# Nanobody variants against the molybdopterin synthase catalytic subunit

A tryptophan on a β-strand, with lysines and helices nearby, marked the site on the target, the molybdopterin synthase catalytic subunit from Percomorphaceae. All structures were modelled rather than measured, so every binding effect is a prediction.

Target sequence: MVEPHRDVLKLRRDWLSVQEVVDAVSSASCGATSVFIGTTREDVLDGRKVIGLEYEAYEPMAQSEFRKLCDVIRERWPSVTHVCVHHRLGWVKVGEASVVMAISSPHRHDGQQAMQQAVEQLKARLPVWKKEVYDSQEASWKENSECPWASNHKQ

Starting nanobody: AVQLQASGGGFVQPGGSLRLSCAASGFTSPIIIEGWFRQAPGKEREFVSAIFSIDGSTYYADSVKGRFTISRDNSKNTVYLQMNSLRAEDTATYYCAANVLDPDPDDDEPNTAYWGQGTQVTVSS

Predicted starting complex, target first:
């Protein structure tokens, strides 16, 4: 018996809730939930320390590519029951989560394997545009949140 | 040096046409998504169109659907935006952008985007 799939993508400008994502894939028919949390890590590029990322996306395109992601993983792992992805938009500091994904399945093996593939599909398909922000830019960024690629920012 | 060079802007009357070009050079990793954004003075930047390398899928903002066409010439490593039936509301600086596949297979962050310089499109009677 295959439960109708709940596949949810949300693009969020607020902090991501791991619990909210896990709850979205909850089902009595699923004995396992697999979770991936992508966090912004500290890095040095061209001698400058990366202190955060800025993300921008177009909702209808992201939704369409997410549907394709779900189709691809279910071709190999048809027991995948529910998929939820929340991805940050706007400013994401080092250490904050930029993405949380959960997959529910009747049993753990297929769900865990599907998660590995899903992360690769997310990386290749989810059309977010990120820009690295360096420590030389921190004061300007915080003061006015002036990124030409960021929508909905307030001054 | 990685570059996206946007060109083809100009002045045109309402109802006219322009073709924008975005030539990519210096990329060592595959470009997976190329797109166009635009920004009018005093307004937020908005999405216009994108094309995906993996399957050739194209996307358009509702405001340009049916009037604009995005295409790619792989031999020239160039993406085009054909803009027909132009309106005053299309007046903006147009920016091209590309998402590049991160060559590190263990890096789970979304791919880095590169942005070109803008090209001005002005639609005025």
């Amino acid at each position: 018996m295959v439960e109708p799939h709940r596949d949810v993508l949300k693009l969020r400008r607020d902090w991501l809730s791991v619990q909210e994502v896990v709850d979205a894939v909850s089902s009595a028919s699923c004995g396992a939930t697999s979770v991936f949390i992508g966090t912004t890590r500290e890095d040095v590029l061209d001698g400058r320390k990366v202190i955060g990322l800025e993300y921008e996306a177009y909702e209808p395109m992201a939704q369409s590519e997410f549907r394709k992601l779900c189709d691809v993983i279910r071709e190999r792992w048809p027991s995948v029951t529910h998929v939820c992805v929340h991805h940050r938009l706007g400013w994401v500091k080092v250490g904050e989560a930029s993405v949380v994904m959960a997959i529910s399945s009747p049993h753990r093996h297929d769900g865990q394997q599907a998660m590995q593939q899903a992360v690769e599909q997310l990386k290749a398909r989810l059309p977010v545009w990120k820009k690295e922000v360096y420590d030389s830019q921190e004061a300007s960024w915080k003061e006015n949140s002036e990124c030409p690629w960021a929508s909905n920012h307030k001054q | 040096a990685v570059q996206l060079q946007a060109s083809g802007g100009g002045f045109v009357q309402p109802g006219g046409s322009l073709r924008l070009s975005c030539a990519a050079s210096g990329f060592t990793s595959p470009i997976i998504i190329e797109g166009w954004f635009r920004q009018a003075p005093g307004k937020e930047r908005e999405f216009v169109s994108a094309i995906f390398s993996i399957d050739g899928s194209t996307y358009y903002a509702d405001s340009v659907k049916g009037r604009f066409t995005i295409s790619r010439d792989n031999s020239k490593n160039t993406v085009y935006l054909q803009m027909n039936s132009l309106r005053a509301e299309d007046t903006a600086t147009y920016y091209c952008a590309a998402n590049v596949l991160d060559p590190d297979p263990d890096d789970d962050e979304p791919n880095t985007a590169y942005w070109g310089q803008g090209t001005q499109v002005t639609v005025s009677s």

Numbering is sequential along each chain and follows no antibody scheme. Initially, the nanobody's CDR3 and framework surrounded target Trp129, while CDR2 faced the target helix bearing Met61, Ser64, Glu65 and Lys68. Each mutant was made from the current lead, the best nanobody up to that point.

## 1. Leucine in place of Asn99

With leucine in place of Asn99 in CDR3, the modelled nanobody looked neither a better nor a worse binder than the start. Asparagine had hydrogen-bonded to the backbone of target Val128 and rested against Trp129. Leucine lost the bond but touched target Pro127 as well as Trp129, and the pose shifted. Nonpolar contact may have offset the loss.

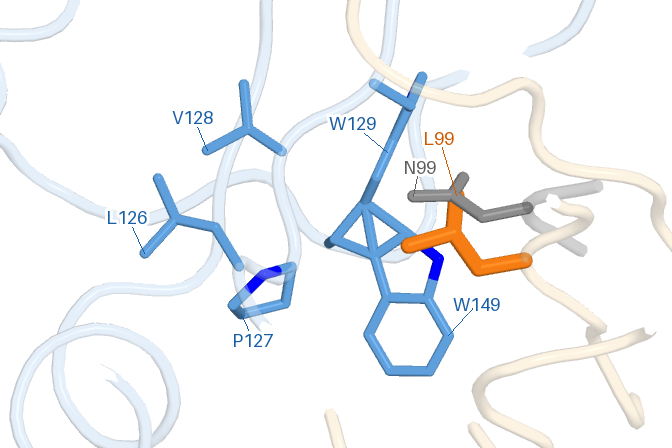
Leucine (orange) in place of Asn99 (gray), with target residues including Pro127, Val128 and Trp129 in blue. In every panel, a dashed line is a polar contact in that particular model; the text goes by what most predictions agree on, which may be fewer bonds.

## 2. Leucine in place of Asn111

For leucine in place of Asn111 in CDR3, the prediction was essentially unchanged binding. The hydrogen bond to the backbone of target Lys123 disappeared, while leucine lay against both Lys123 and Ala124. Elsewhere, binder Ile32 and Asp108 lost their packing. The start remained the current lead.

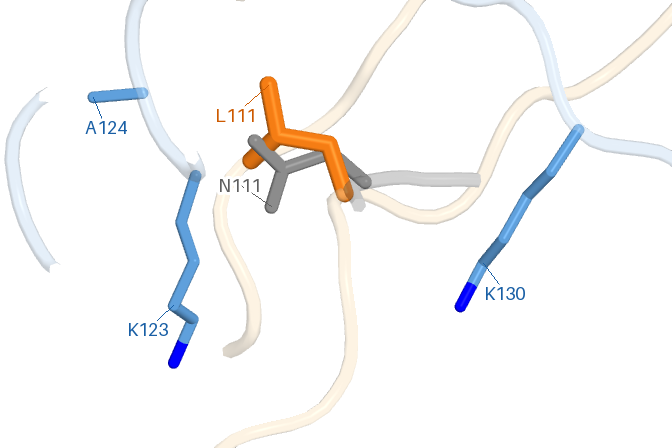
Leucine in place of Asn111, beside target Lys123, Ala124 and Lys130.

## 3. Aspartate in place of Ser57

Between the current lead and the mutant with aspartate in place of Ser57 in CDR2, neither was predicted to bind better. Serine's hydrogen bond to target Lys68 gave way to salt bridges with Lys68 and Arg125. However, the new carboxylate sat near target Glu65, and binder Asp55 switched from Lys68 to Arg125. Attraction and repulsion may have cancelled, and the swap was dropped.

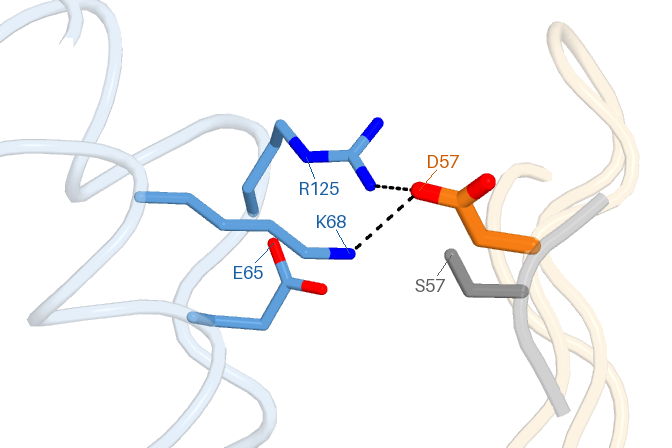
Aspartate in place of Ser57, among target Glu65, Lys68 and Arg125.

## 4. Serine in place of Asp107

The mutant with serine in place of Asp107 in CDR3 looked level with the current lead in predicted binding and was set aside. It lost the salt bridge to target Arg41 but kept a main-chain hydrogen bond to target Lys123. The bridge apparently contributed little, as is common when water competes for charged groups.

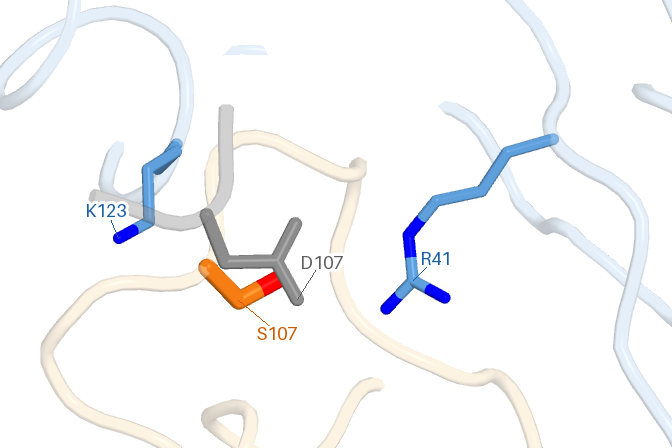
Serine in place of Asp107, with target Arg41 and Lys123.

## 5. Methionine in place of Ala50, tryptophan in place of Asp55

Methionine in place of Ala50 and tryptophan in place of Asp55, both in CDR2, were together predicted to reduce binding greatly. Alanine had sat against target Met61, and aspartate had paired with target Lys68. The mutant could not be placed reliably on the target, so its contacts were unknown. Crowding by the larger side chains was plausible, but neither swap could be blamed individually. Both were discarded.

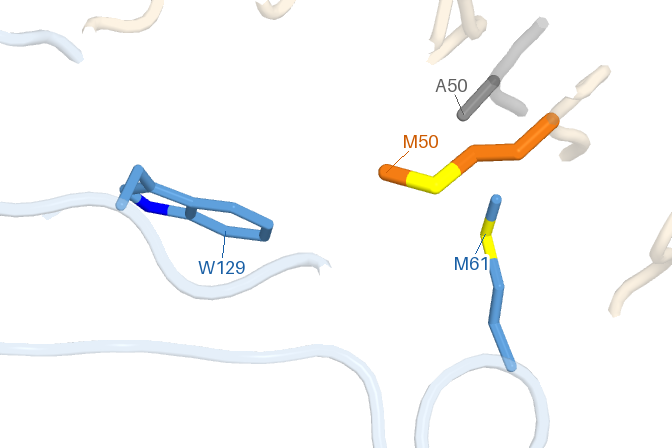
Methionine in place of Ala50, with target Met61 and Trp129.

## 6. Isoleucine in place of Asp108

Neither the current lead nor the mutant with isoleucine in place of Asp108 in CDR3 emerged as the better predicted binder. Isoleucine preserved the contact with target Phe36 and also reached Val119. Although a hydrocarbon side chain suited these nonpolar neighbours chemically, it brought no evident benefit and was not kept.

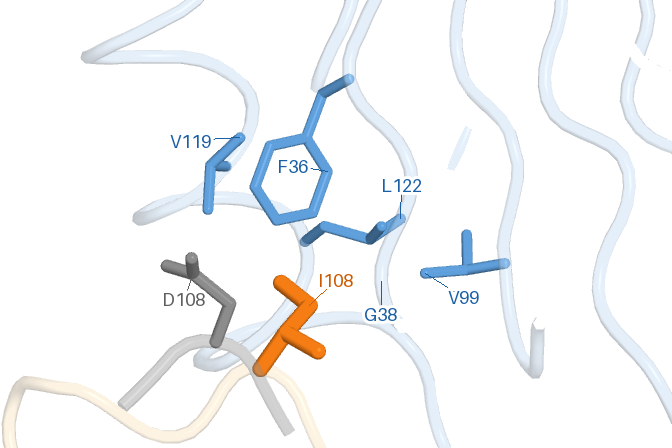
Isoleucine in place of Asp108, near target Phe36, Val119 and Leu122.

## 7. Asparagine in place of Tyr59 and Glu109

With asparagine in place of both Tyr59 in CDR2 and Glu109 in CDR3, the modelled mutant looked a worse binder than the current lead and was rejected. Tyrosine had covered target Met61, Ser64 and Glu65, hydrogen-bonding to the serine and glutamate, whereas asparagine reached only Met61. At binder position 109, a salt bridge with target Lys130 dwindled to a glancing contact. Either shortened side chain could have caused the decline.

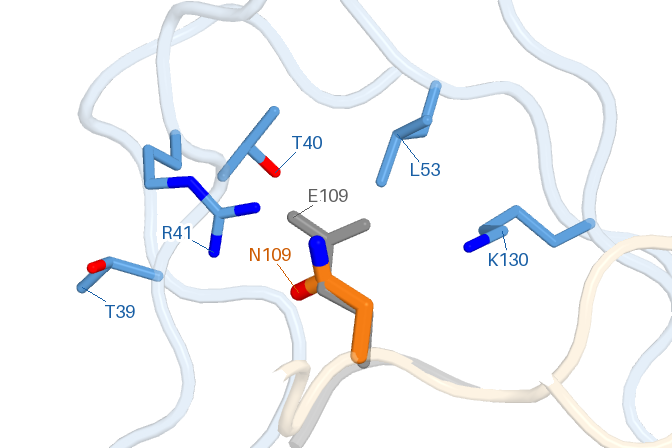
Asparagine in place of Glu109, near target Thr39, Arg41 and Lys130.

## 8. Phenylalanine in place of Tyr59

For phenylalanine in place of Tyr59 alone, the prediction was reduced binding. The ring still lay on target Met61 and Ser64, but without the hydroxyl it could not hydrogen-bond to Ser64 or Glu65. Binder Ser57 also lost its bond to target Lys68. This suggested that the helix favored a ring with a polar tip, and tyrosine stayed.

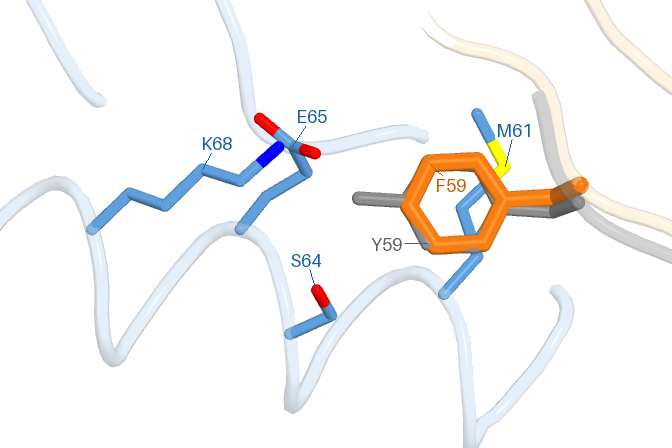
Phenylalanine in place of Tyr59, with target Met61, Ser64, Glu65 and Lys68.

## 9. Tyrosine in place of Pro105 and Asp107

Of the current lead and the mutant with tyrosine in place of both Pro105 and Asp107 in CDR3, neither was expected to bind better. Proline had only grazed target Glu120, whereas Tyr105 bonded through its backbone to target Lys123, as Asp107 had done. Tyr107 gave up the bridge to target Arg41 and took over binder Asp108's contact with target Phe36. Contacts seemed mostly redistributed, and neither swap was retained.

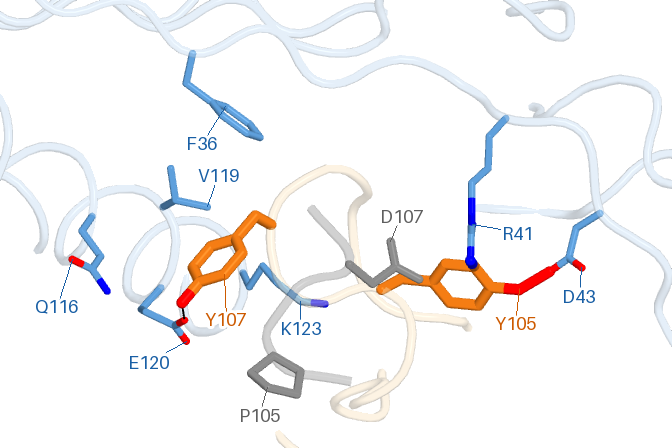
Tyrosine in place of Pro105 and Asp107, with the old binder overlaid on the new pose near target Phe36, Arg41 and Lys123.

## 10. Glutamine in place of Pro110

The mutant with glutamine in place of Pro110 in CDR3 looked a better binder in the predictions and became the current lead. Glutamine kept proline's contact with target Tyr55 and its main-chain bond to Lys130, and extended to target His87 and Val128. Binder Glu109 gained a hydrogen bond to the backbone of target Arg41. The gain may have come from the added packing or from freeing the loop of proline's rigid ring.

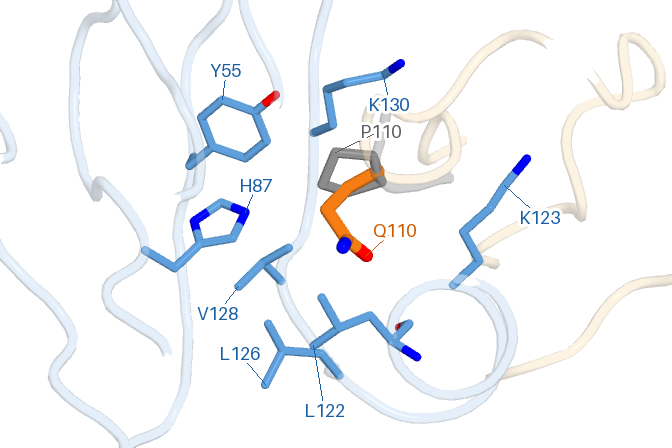
Glutamine in place of Pro110, among target Tyr55, His87, Val128 and Lys130.

## 11. Threonine in place of Ile32

Threonine in place of Ile32 in CDR1 was predicted to leave binding about the same. Isoleucine had leaned on target Ala124, which the smaller threonine only brushed. Elsewhere, binder Glu109 gained a salt bridge to target Arg41 and binder Trp115 met target Trp129, perhaps compensating. The current lead was unchanged.

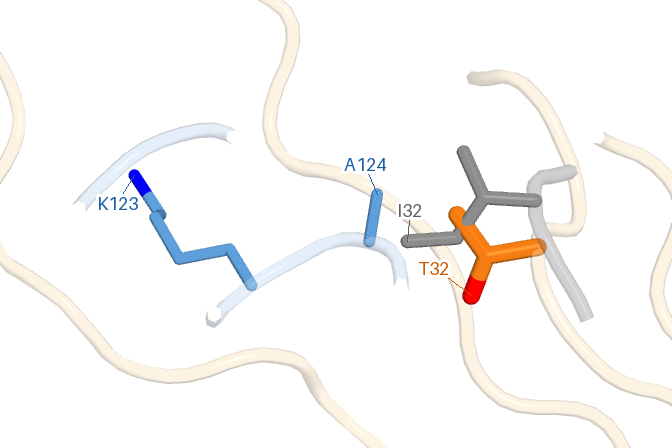
Threonine in place of Ile32, beside target Lys123 and Ala124.

## 12. Threonine in place of Ala113

Between the current lead and the mutant with threonine in place of Ala113 in CDR3, the better predicted binder was the mutant. Like alanine, threonine touched target Trp129 and hydrogen-bonded to the backbone of Lys130, but it also packed against that lysine. Binder Trp115 gained contact with Trp129 and a bond to the same backbone, while binder Glu109 lost its bridge to Lys130. A closer fit along the target strand probably outweighed that loss, and the swap was carried forward.

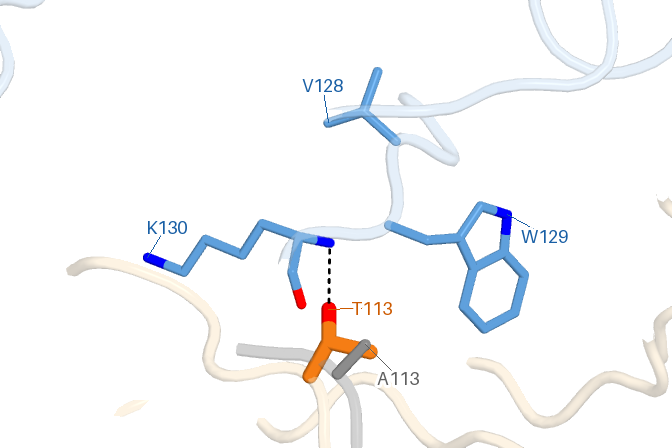
Threonine in place of Ala113, along target Val128, Trp129 and Lys130.

## 13. Valine in place of Ile33

With valine in place of Ile33 in CDR1, the modelled mutant looked neither stronger nor weaker than the current lead. One carbon smaller, valine stayed against target Trp129 but no longer reached Pro127. That contact appeared dispensable, although the current lead kept isoleucine.

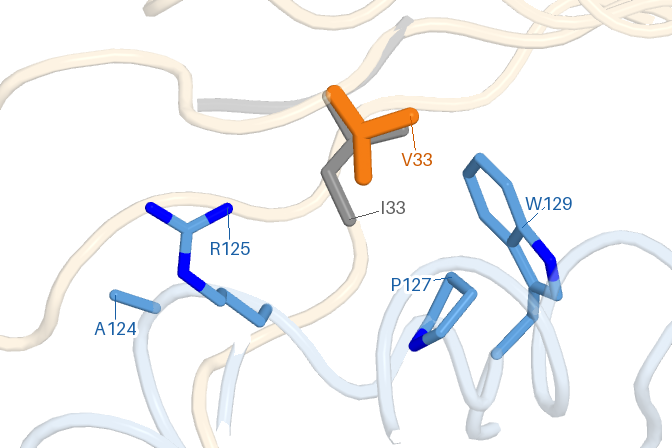
Valine in place of Ile33, near target Pro127 and Trp129.

## 14. Glycine in place of Gln110

For glycine in place of Gln110, the computed effect on binding was negligible, although the pose shifted. In the current lead, glutamine by now only skimmed target Lys123 and Lys130, and glycine did likewise. Glutamine stayed, but the result suggested that mutant 10 owed more to removing proline than to adding this particular side chain.

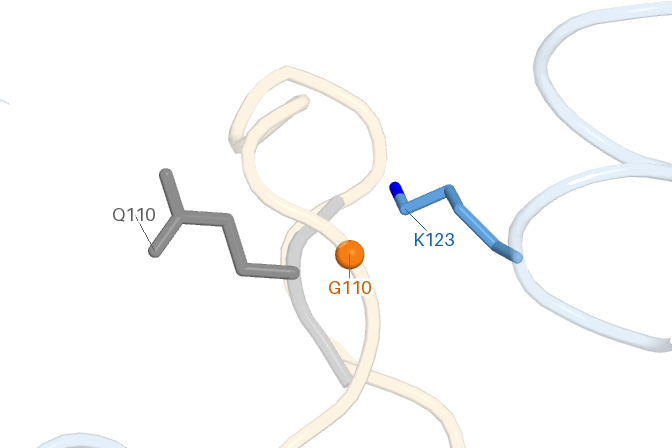
Glycine in place of Gln110, with the old binder overlaid on the new pose beside target Lys123.

## 15. Leucine in place of Thr112

Neither the current lead nor the mutant with leucine in place of Thr112 in CDR3 had the advantage in predicted binding. Threonine had made marginal contact with target Lys130 and Glu132, and leucine merely grazed Lys130. The larger side chain probably found little surface to bury, and it was not adopted.

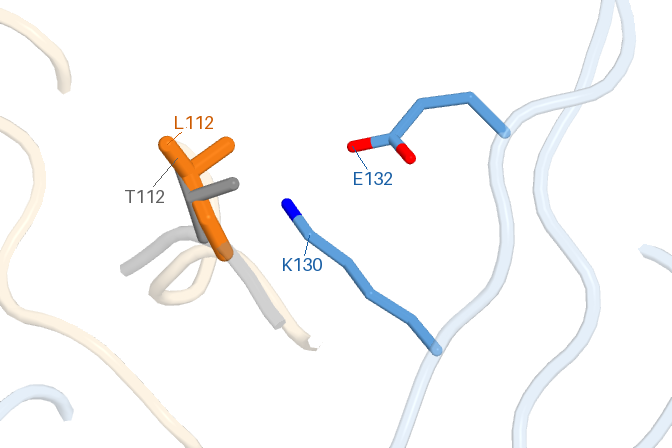
Leucine in place of Thr112, near target Lys130 and Glu132.

## 16. Threonine in place of Ile32, valine in place of Phe52

The mutant with threonine in place of Ile32 in CDR1 and valine in place of Phe52 in CDR2 looked a better binder when modelled, and became the current lead. Threonine maintained contact with target Ala124. Phenylalanine had spanned target Met61, Glu65 and Pro127, whereas valine touched only Glu65. Elsewhere, binder Ile33 packed against target Arg125, binder Asp55 formed a salt bridge with that arginine, and binder Leu101 met target Lys123.

Smaller side chains may have let the loops settle closer. The neutral result of mutant 11 pointed toward valine or the combination, but valine was never tested alone.

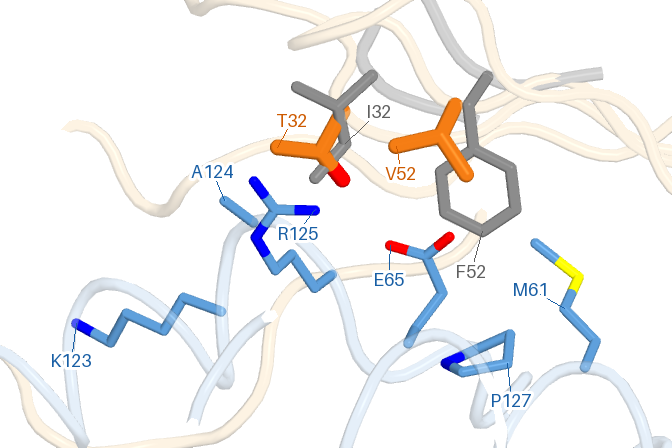
Threonine in place of Ile32 and valine in place of Phe52, with target Met61, Glu65, Ala124, Arg125 and Pro127.

## 17. Aspartate in place of Ser57

Aspartate in place of Ser57, now made on the updated lead, was predicted to have no appreciable effect on binding. The hydrogen bond to target Lys68 again became a salt bridge, at the price of a negative charge near target Glu65. As in mutant 3, the effects probably balanced, and serine stayed.

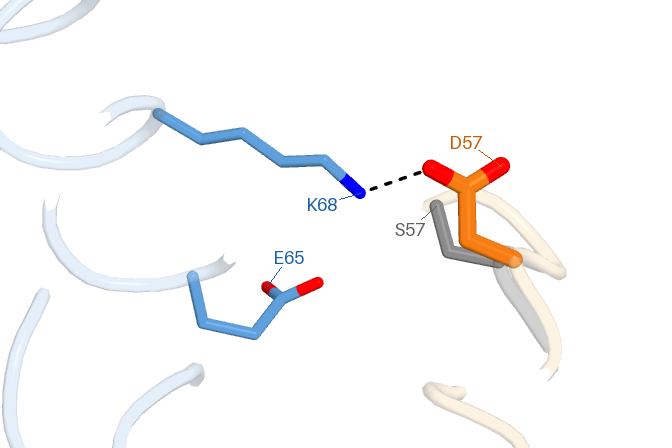
Aspartate in place of Ser57, with target Glu65 and Lys68.

## The final design and what the predictions favored

Mutant 16 was the overall best, carrying threonine in place of Ile32, valine in place of Phe52, glutamine in place of Pro110 and threonine in place of Ala113. It was predicted to bind far better than the start, and its interface was modelled with confidence.

Final nanobody: AVQLQASGGGFVQPGGSLRLSCAASGFTSPITIEGWFRQAPGKEREFVSAIVSIDGSTYYADSVKGRFTISRDNSKNTVYLQMNSLRAEDTATYYCAANVLDPDPDDDEQNTTYWGQGTQVTVSS

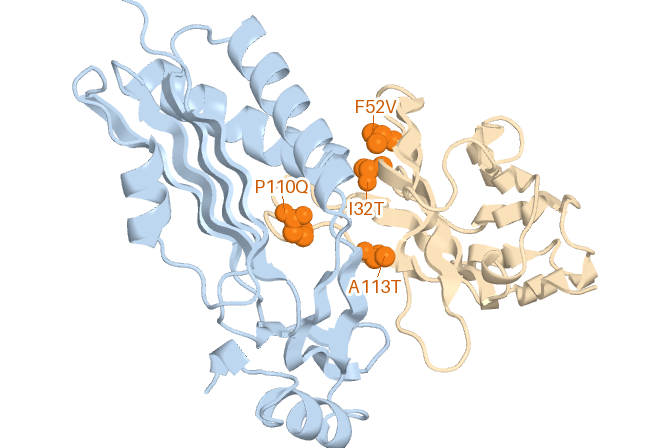
The final complex, with the target pale blue, the binder pale orange and side chains that differ from the start as orange spheres.

The predictions favored a binder that enclosed target Trp129 and hydrogen-bonded to the adjoining backbone. Binder Ile33, Phe37 and Ala97 supplied nonpolar packing, while Asn99, Thr113 and Trp115 combined packing with those bonds. Threonine was preferred to alanine at binder position 113. At 110, glutamine was preferred to proline, and glycine later served equally well.

On the target helix from Met61 to Lys68, the predictions favored tyrosine at binder position 59, hydroxyl included. The best design also held a small residue at 50 and an aspartate at 55 that paired with target Lys68 and Arg125. Compact side chains at binder positions 32 and 52 were favored as a pair.

Extra hydrophobic surface at binder positions 99, 108, 111 or 112 brought no predicted gain, nor did a negative charge at 57. The changes to avoid, by these predictions, were removing the Tyr59 hydroxyl and placing bulky side chains at 50 and 55 together.